The binder covered a patch of the target made up of a short strand, the loop leading into it, and a helix that runs out into a partly hydrophobic loop near the C-terminus. The target was an HTH LytTR-type domain-containing protein from Cytophagales, possibly just one domain of it, and the binder was an antibody Fv. All structures and binding effects here were computed rather than measured.

Target sequence: MNQPAAPTSCIHIGGYAHVQPEEILFCRGDSNYTHVYFVKRRKMTVATTLGTLEDRLTAEGFVRVNRSELVNRNHIENYDGHRVTLSNGTMMPISRRRRKDVRQQLESAFGVFQTLPLQYA

Starting design: VH: EVQLQESGPGLAKPSQTLSLTCSVTGSSITIGNWNWIRKFPGNKLEYMGYINFDGTTAYNPSLKSQISITRDTSKNHYYLQLNSVTTEDTATYYCARARFFSRALYVWGTGTTVTVSS VL: DIVLTQSPASLPVSLGQRATISCRASKSVYYRGYNYLHWYQQKPGQPPKPLIYLASRLASGVPARFSGSGSGTDFTLNIHPVEEEDAATYYCQHVSSSSVTFGGGTKLEIK

Predicted complex (target, then binder):
């Protein structure tokens, strides 16, 4: 039996650290370690793998854009189909094989009166 | 910190074109999504439209024949033009930045009031 | 064309009590895993301030006494305990690919 999700509570990211998902800007994998970048605090390096953090954060709206980067969708400011730009100006490429999946995960945000920012025929 | 500030004429006459400016600091307008909203004297809010980071626009269908949103990236300004105004266009006009995914209007300007009367 | 109906239009409440504000949508606001319904607070002479996005997520800097709930067509904003600075007009907003609409507002008054 699965435990019910904690209501607006913190997510365990490793090293006894629990944070609210909205504090996280993105995560970057580095071998068996993950660097967790925050909106307003210093980055943390944790022994939790990027894949494990992805499993914990997908329900919170994080999107894997390439092999090494998991981004908080709520902090994406630009999306052109090939890369995302975050609120702090950081740009990240979307790996070719993930482009369709990332587009689907972002599609609900597209097009208040228009569906996507950039489209190719 | 991103800040937005509206400016406009304060008064306009019916049938004229209303022109407003949103001055943005703390971010380039080539990043993000940039919006216009107005609040009528009865406290009703109306979404008007946006200009996106790449210069593409979208407008509320009810305003489509009147509205134009443009920008000047060198000044980091974006503009609202509303043609053929009537007294029903009297409102406080706000510019605002929206989040990409949720489209929540998370940063607003202070607003500028425009009265349309003869 | 989605219409948002807020109730009540005016809500007097005593300090420390619970305020409950309703927003009903004429069609579901659910899209691909999320309810695209947002709440804003506006005090006189100020622009609207974001409170809740995607029905239930607190905006940055918003105190935990604010909460949002609901799904599909029926949504609520709760404030508990109500404090003096909460006197304001509250608006819900729906966003979709075809429309952006606001509710008519609820004026919360402290007694």
């Amino acid at each position: 039996m699965n435990q019910p999700a904690a209501p607006t509570s913190c997510i365990h990211i490793g090293g006894y650290a629990h944070v609210q998902p909205e504090e996280i800007l993105f995560c970057r994998g580095d071998s068996n370690y993950t660097h967790v970048y925050f909106v307003k605090r210093r980055k943390m390096t944790v022994a939790t793998t990027l894949g494990t953090l992805e499993d914990r954060l997908t329900a919170e709206g994080f999107v894997r854009v390439n092999r090494s980067e998991l981004v908080n969708r709520n902090h994406i400011e630009n999306y052109d189909g090939h890369r995302v730009t975050l609120s702090n100006g950081t740009m990240m490429p979307i790996s070719r094989r993930r482009r369709k999946d990332v587009r689907q995960q972002l599609e609900s945000a597209f097009g208040v009166f228009q569906t996507l920012p950039l489209q190719y025929a | 910190e991103v800040q937005l500030q509206e400016s406009g004429p304060g008064l306009a006459k019916p049938s004229q074109t209303l022109s407003l400016t949103c001055s943005v600091t703390g971010s380039s307008i080539t990043i993000g999504n940039w919006n216009w909203i107005r609040k009528f004297p009865g406290n009703k809010l109306e979404y008007m439209g946006y200009i996106n980071f790449d210069g593409t626009t979208a407008y509320n269908p009810s305003l489509k024949s009147q509205i134009s949103i443009t920008r000047d990236t060198s000044k980091n300004h974006y503009y609202l033009q509303l043609n053929s105004v009537t007294t029903e266009d009297t409102a406080t006009y706000y510019c605002a930045r929206a989040r990409f995914f949720s489209r929540a209007l998370y940063v607003w300007g202070t607003g500028t009031t425009v009265t349309v009367s003869s | 064309d989605i219409v948002l109906t807020q109730s009540p239009a005016s809500l007097p409440v005593s300090l420390g009590q619970r305020a409950t504000i309703s927003c009903r949508a004429s069609k579901s606001v659910y899209y691909r895993g999320y309810n695209y319904l947002h709440w804003y607070q506006q005090k006189p002479g100020q622009p609207p301030k974001p409170l809740i996005y995607l029905a239930s997520r607190l905006a940055s800097g918003v105190p935990a006494r604010f909460s949002g709930s609901g799904s599909g067509t029926d949504f609520t904003l709760n404030i508990h305990p109500v404090e003096e600075e909460d006197a304001a007009t509250y608006y819900c907003q729906h966003v979709s690919s075809s429309s952006v609409t606001f509710g008519g507002g609820t004026k919360l008054e402290i007694k």

Heavy- and light-chain residues carry the prefixes H: and L:, target residues carry none, and numbering is sequential along each chain. At the start, CDR-H3 lay between the strand and the helix, CDR-L1 met the helix, and CDR-L3 joined heavy-chain residues around Val112 and Phe113.

## H:N52Y and L:S97P

Together, H:N52Y and L:S97P appeared beneficial to predicted binding, and both were carried forward. Position H:52, in CDR-H2, made no steady contact as either residue. In CDR-L3, L:Pro97 kept the serine's main-chain hydrogen bond to Phe113 and added packing against Phe110, while L:Tyr31 lost Ser108. Proline may have stiffened the loop and offered a nonpolar face, though its effect was not isolated.

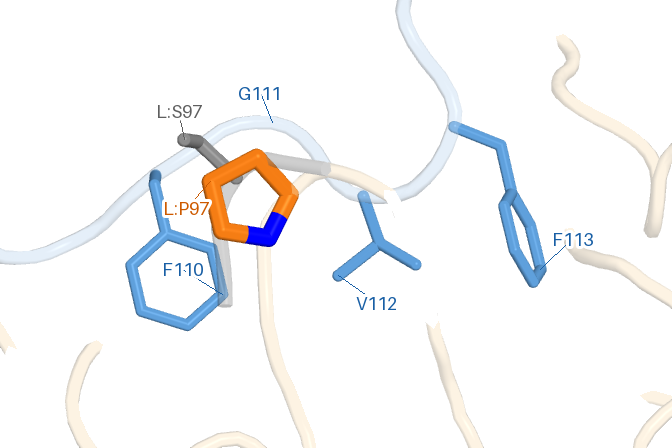
L:S97P beside Phe110 and Phe113, with the old side chain gray, the new one orange and target residues blue. The close-ups each come from a single predicted structure, whose polar contacts are dashed; the text follows the consensus of the predictions, so the two can differ.

## H:F100D and L:R32F

Binding was modelled for H:F100D with L:R32F, and the pair hurt it badly, leaving no reliable placement on the target. H:Phe100, in CDR-H3, had rested on Ile76, Glu77, Tyr79, Leu106 and Ala109, a largely nonpolar site where a carboxylate would be poorly solvated and close to another acid. In CDR-L1, L:Arg32 had hydrogen-bonded to the Glu107 backbone, which a phenylalanine side chain cannot do.

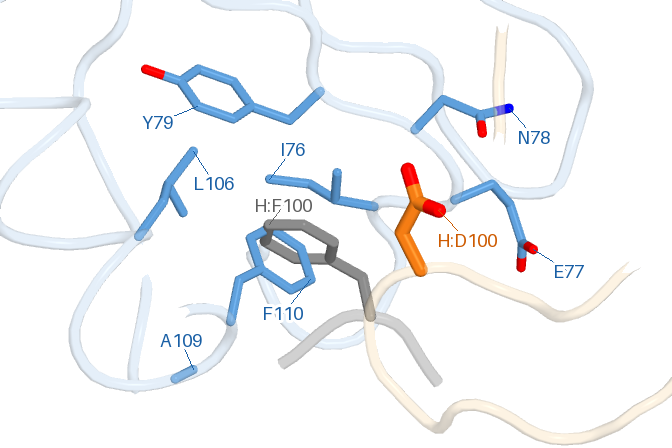
H:F100D among Ile76, Glu77, Tyr79, Leu106 and Ala109.

## H:F53S and H:A58G

The variant carrying H:F53S and H:A58G, both in CDR-H2, was predicted to bind more strongly and became the best design so far. H:Phe53 had packed on Asn78, whereas the serine hydrogen-bonded to Gln114, and glycine gave up the alanine's contact with Phe113. The binder shifted, bringing H:Tyr106 against Glu77 but parting H:Phe100 from Leu106 and L:Tyr53 from Asn74. Smaller side chains may have let it settle differently.

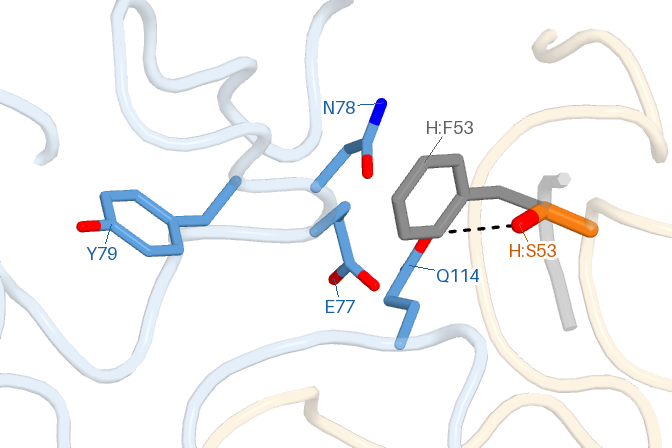
H:F53S with Asn78 and Gln114.

## H:R99K and L:P97S

With H:R99K and L:P97S, the modelled binder held the target more loosely than the best design so far. H:Arg99, in CDR-H3, had formed salt bridges with Glu22 and Glu77. Lysine kept hydrogen bonds to Asn74 and His75 but lost both bridges, suggesting that charge alone could not replace the broad guanidinium group. As the binder moved, L:97 lost Phe110 and its main-chain partner changed from Gln119, acquired in the previous shift, back to Phe113.

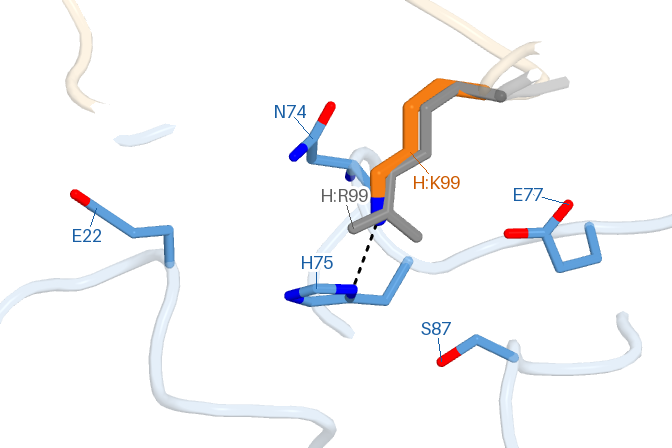
H:R99K near Glu22, Asn74, His75 and Glu77.

## H:R97D and L:P97V

The computed consequence of H:R97D and L:P97V was a large loss, with no dependable complex. H:Arg97, at the base of CDR-H3, had packed on Glu77 and formed a salt bridge with it, so aspartate probably turned attraction into repulsion. Valine also removed the proline that lay against Phe110, and the two effects could not be separated.

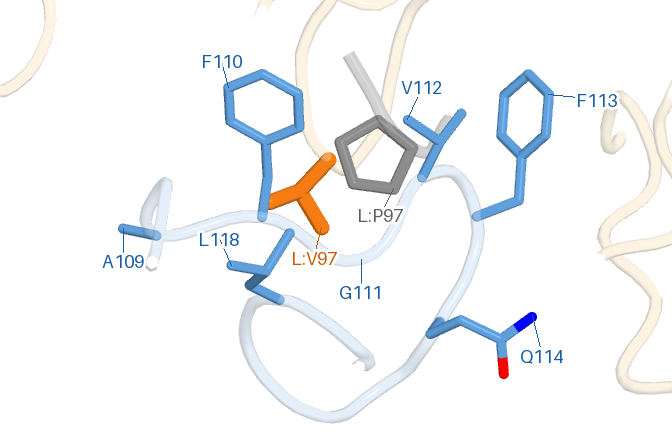
L:P97V beside Phe110 and the neighbouring target residues.

## H:R103L and L:S96Y

H:R103L and L:S96Y appeared detrimental to predicted binding. H:Arg103, in CDR-H3, had packed on Phe110, but the shorter leucine only grazed Ala109. In CDR-L3, tyrosine reached Val112 where serine had made little contact. The binder moved, however, and L:Tyr36, L:Val95 and L:Pro97 all lost Phe110, while L:Arg57 came near the like-charged Arg73. These costs seemed to outweigh a new main-chain bond from H:Gly32 to Glu77.

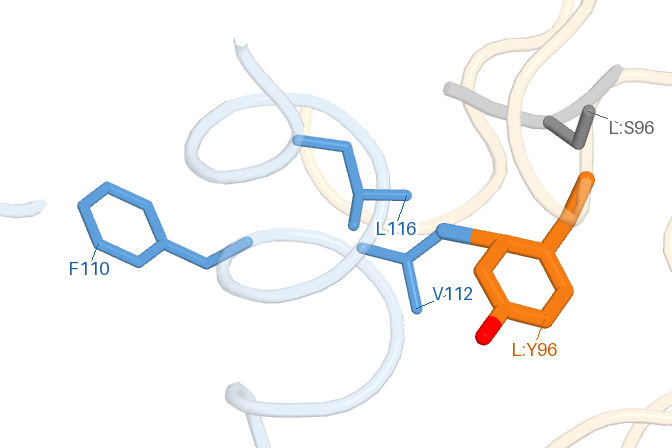
L:S96Y with Phe110 and Val112.

## H:F101D and H:R103L

Modelling H:F101D with H:R103L gave much weaker binding and no trustworthy pose. H:Phe101, in CDR-H3, had packed on Arg73, Leu106 and Ser108. Aspartate might in principle pair with that arginine, but it cannot cover a leucine as a ring does. H:R103L had just appeared in a milder loss, which pointed toward the aspartate, although the accompanying substitutions differed.

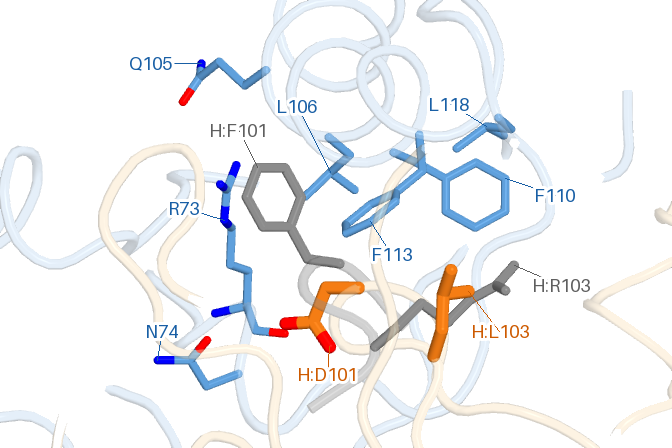
H:F101D and H:R103L with Arg73, Leu106 and Phe110.

## H:S53F and L:P97S

The variant with H:S53F and L:P97S, which restored two starting residues, was predicted to bind more weakly than the best design so far. H:53 traded its hydrogen bond to Gln114 for packing on Asn78, and L:97 again left Phe110 and bonded to Phe113. In the shifted complex, H:Tyr106 no longer packed on Glu77, nor L:Tyr36 on Phe110. At least one of the two replaced residues was probably contributing.

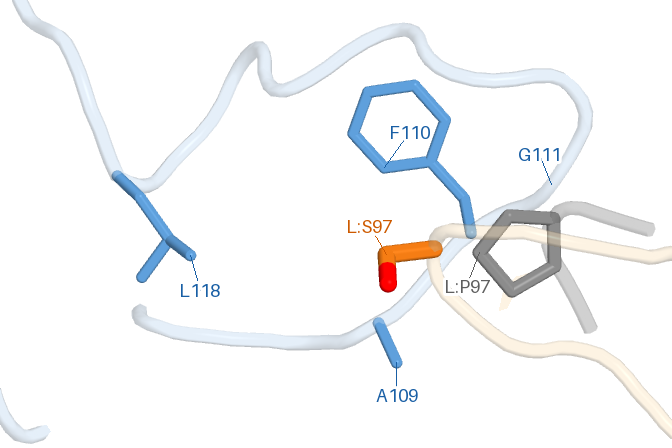
L:P97S near Ala109, Phe110 and Gly111.

## H:R99G and L:P97S

With H:R99G and L:P97S, predicted binding was far looser and the binder could not be placed reliably. Glycine removed the side chain that had engaged Glu22, Asn74, His75 and Glu77, and may have made CDR-H3 more flexible. The earlier lysine variant shared the same background and L:P97S, so the additional damage traced to H:99.

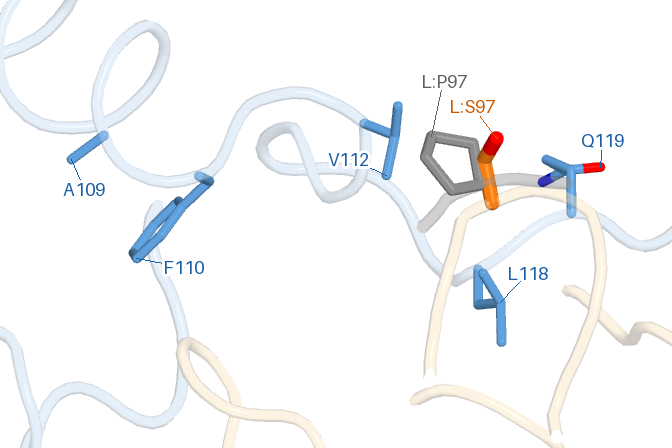
L:P97S with Phe110, Val112 and Gln119.

## H:F100Y and L:Y36F

For H:F100Y and L:Y36F, the computed result was a loss of binding. H:Tyr100 stayed on Ile76, Glu77 and Tyr79 and gained a main-chain bond to Ile76, but exchanged Val112 and Gln114 for Ala109 as the binder shifted. In CDR-L1, L:Tyr36 had hydrogen-bonded to the Ala109 backbone and packed on Ala109 and Phe110, while phenylalanine merely brushed Ser108. The contacts did not reveal which hydroxyl, the added or the removed one, mattered more.

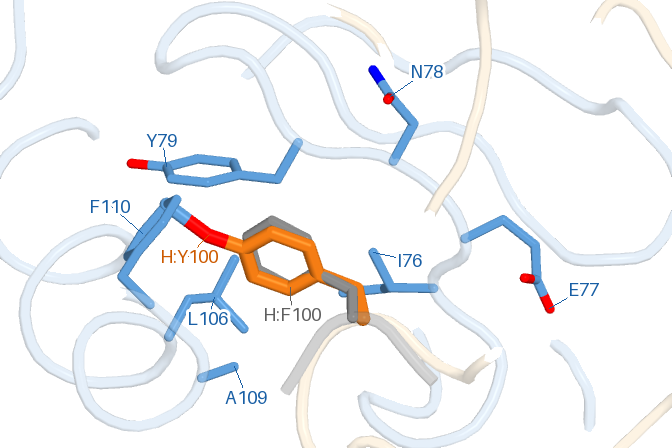
H:F100Y among Ile76, Glu77, Tyr79 and Ala109.

## L:Y34L and L:Y36H

L:Y34L and L:Y36H appeared beneficial to predicted binding, and this became the best design so far. Local contacts did not explain it: these CDR-L1 positions lost their hydrogen bonds to Arg73 and Ala109 and scarcely met the target. The binder shifted, though, so that H:Phe100 gained Leu106 and Phe110, while H:Arg103, L:Val95 and L:Pro97 let go of Phe110. H:Tyr52 now hydrogen-bonded to the Tyr79 backbone. The gain may have come from a better-seated heavy chain.

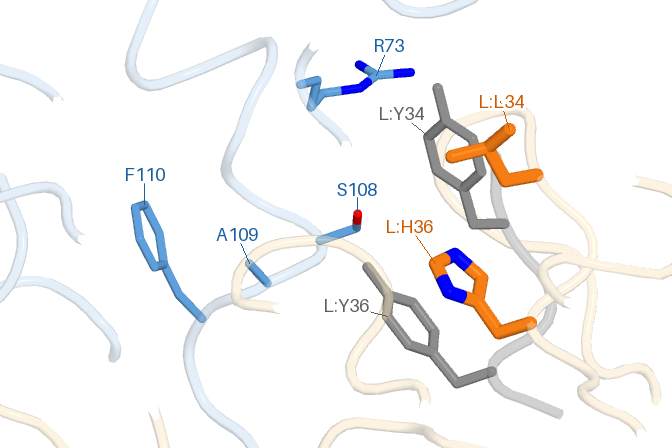
L:Y34L and L:Y36H near Arg73, Ser108, Ala109 and Phe110.

## H:I31Y and L:S96F

Binding was computed for H:I31Y with L:S96F, and the pair weakened it. In CDR-H1, tyrosine packed on Asn78 and Met91 where isoleucine had made only glancing contact, while L:Phe96 hardly reached Gly111. The binder moved, costing H:Tyr50 its hold on Val112 and H:Thr57 its backbone bond to Gln114. The added bulk may have displaced CDR-H2 from the target loop.

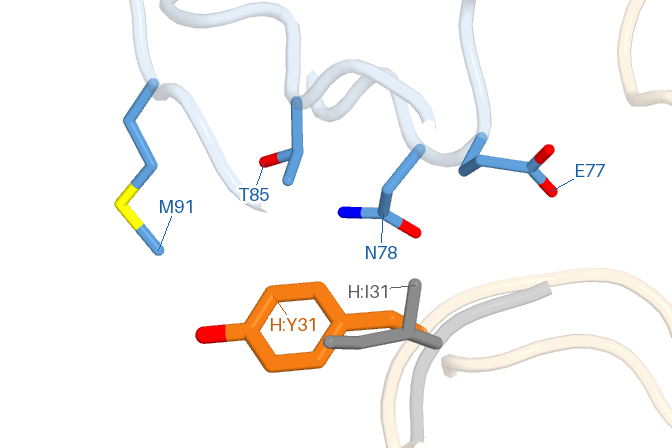
H:I31Y beside Glu77, Asn78 and Met91.

## H:F100L and L:Y53F

The variant carrying H:F100L and L:Y53F was predicted to bind much more weakly than the best design so far. Leucine kept Ile76, Glu77 and Phe110 and picked up Asn78, but lost Tyr79, Leu106 and Ala109. The framework residue L:Phe53 kept Asn74 and added Glu22. The likelier cause was that leucine, though hydrophobic, could not span from strand to helix as the ring had.

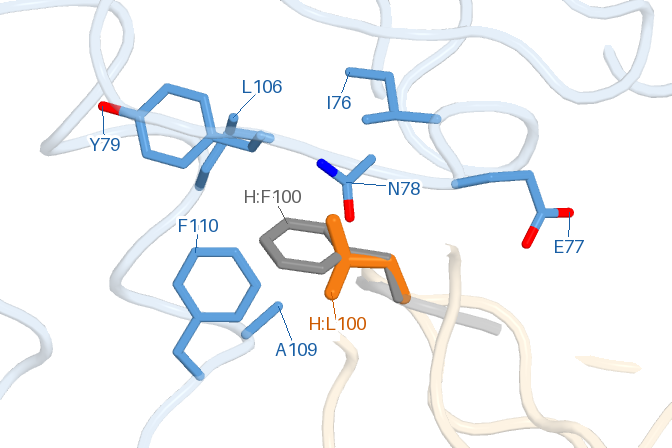
H:F100L among Ile76, Tyr79, Leu106, Ala109 and Phe110.

## H:Y52R and H:R99S

With H:Y52R and H:R99S, the modelled binder held the target far more loosely. H:Arg52 lost the tyrosine's bond to the Tyr79 backbone and only skimmed Ala109 and Phe110. H:Ser99 hydrogen-bonded to Asn74 but could not replace the salt bridge to Glu77. Both lost interactions had held the target strand, and new contacts from H:Ile31 to Glu77 and H:Tyr50 to Gln114 apparently did not compensate.

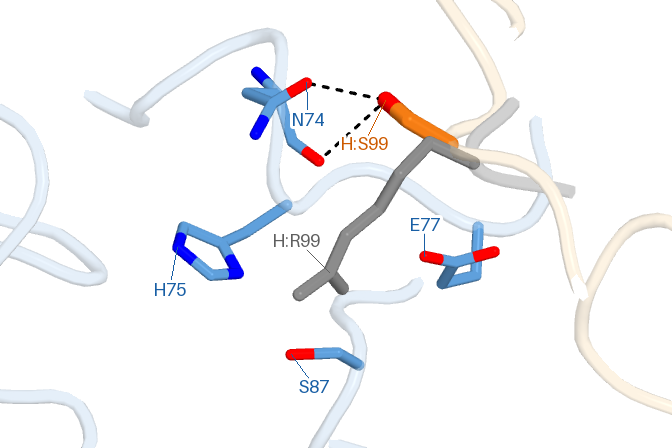
H:R99S near Asn74, His75 and Glu77.

## L:P97S and L:S98N

The predicted consequence of L:P97S and L:S98N was a loss of binding. L:Ser97 kept the main-chain bond to Phe113 and added packing on Gly111, and L:98 remained at the fringe of Phe113. L:Val95 gained Val112, but H:Thr57 lost Gln114 and H:Asn60 lost Phe113. Since proline no longer packed on Phe110 in this background, any advantage it held may have lain in shaping the loop.

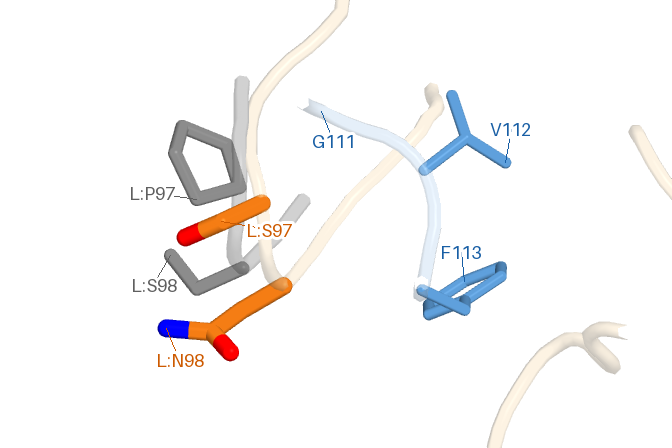
L:P97S and L:S98N beside Gly111, Val112 and Phe113.

## The overall best design

The best design carried H:N52Y, H:F53S, H:A58G, L:Y34L, L:Y36H and L:S97P. It was predicted to bind far better than the starting design, with moderate confidence in the modelled interface.

Final design: VH: EVQLQESGPGLAKPSQTLSLTCSVTGSSITIGNWNWIRKFPGNKLEYMGYIYSDGTTGYNPSLKSQISITRDTSKNHYYLQLNSVTTEDTATYYCARARFFSRALYVWGTGTTVTVSS VL: DIVLTQSPASLPVSLGQRATISCRASKSVYYRGLNHLHWYQQKPGQPPKPLIYLASRLASGVPARFSGSGSGTDFTLNIHPVEEEDAATYYCQHVSPSSVTFGGGTKLEIK

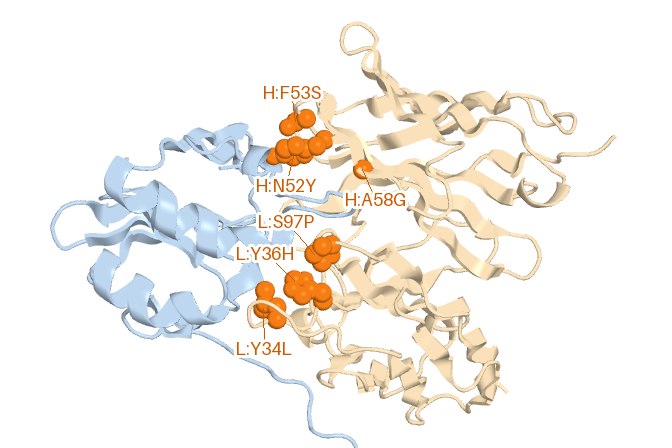
The whole final complex, with the target pale blue, the binder pale orange and side chains that differ from the start as orange spheres.

## What the target wants

Substitutions came in pairs, so preferences at single positions remain inferences. The predictions favored an interface centred on CDR-H3, with phenylalanine at H:100 spanning Ile76, Tyr79, Leu106, Ala109 and Phe110, and another at H:101 against Arg73 and Leu106. They also favored arginines at H:97 and H:99 to pair with Glu77, and at H:103 to reach the Ala109 backbone and Val112.

Around that core, the favored design used H:Tyr52 and a small, polar H:Ser53 to hydrogen-bond to the strand at Tyr79 and Asn78. H:Tyr50 held Val112, and L:Pro97 bonded through its main chain to Phe113, which was cradled by H:Tyr47, H:Asn60, H:Pro61 and L:Val100. At the edges, L:Arg32 and L:Arg57 paired with Glu107 and Glu60, while leucine at L:34 and histidine at L:36 were preferred together over two tyrosines.

The predictions disfavored variants that put acids into CDR-H3, replaced its arginines, changed H:Phe100 even conservatively, removed L:Pro97, or added aromatic bulk at H:31, H:53 or L:96.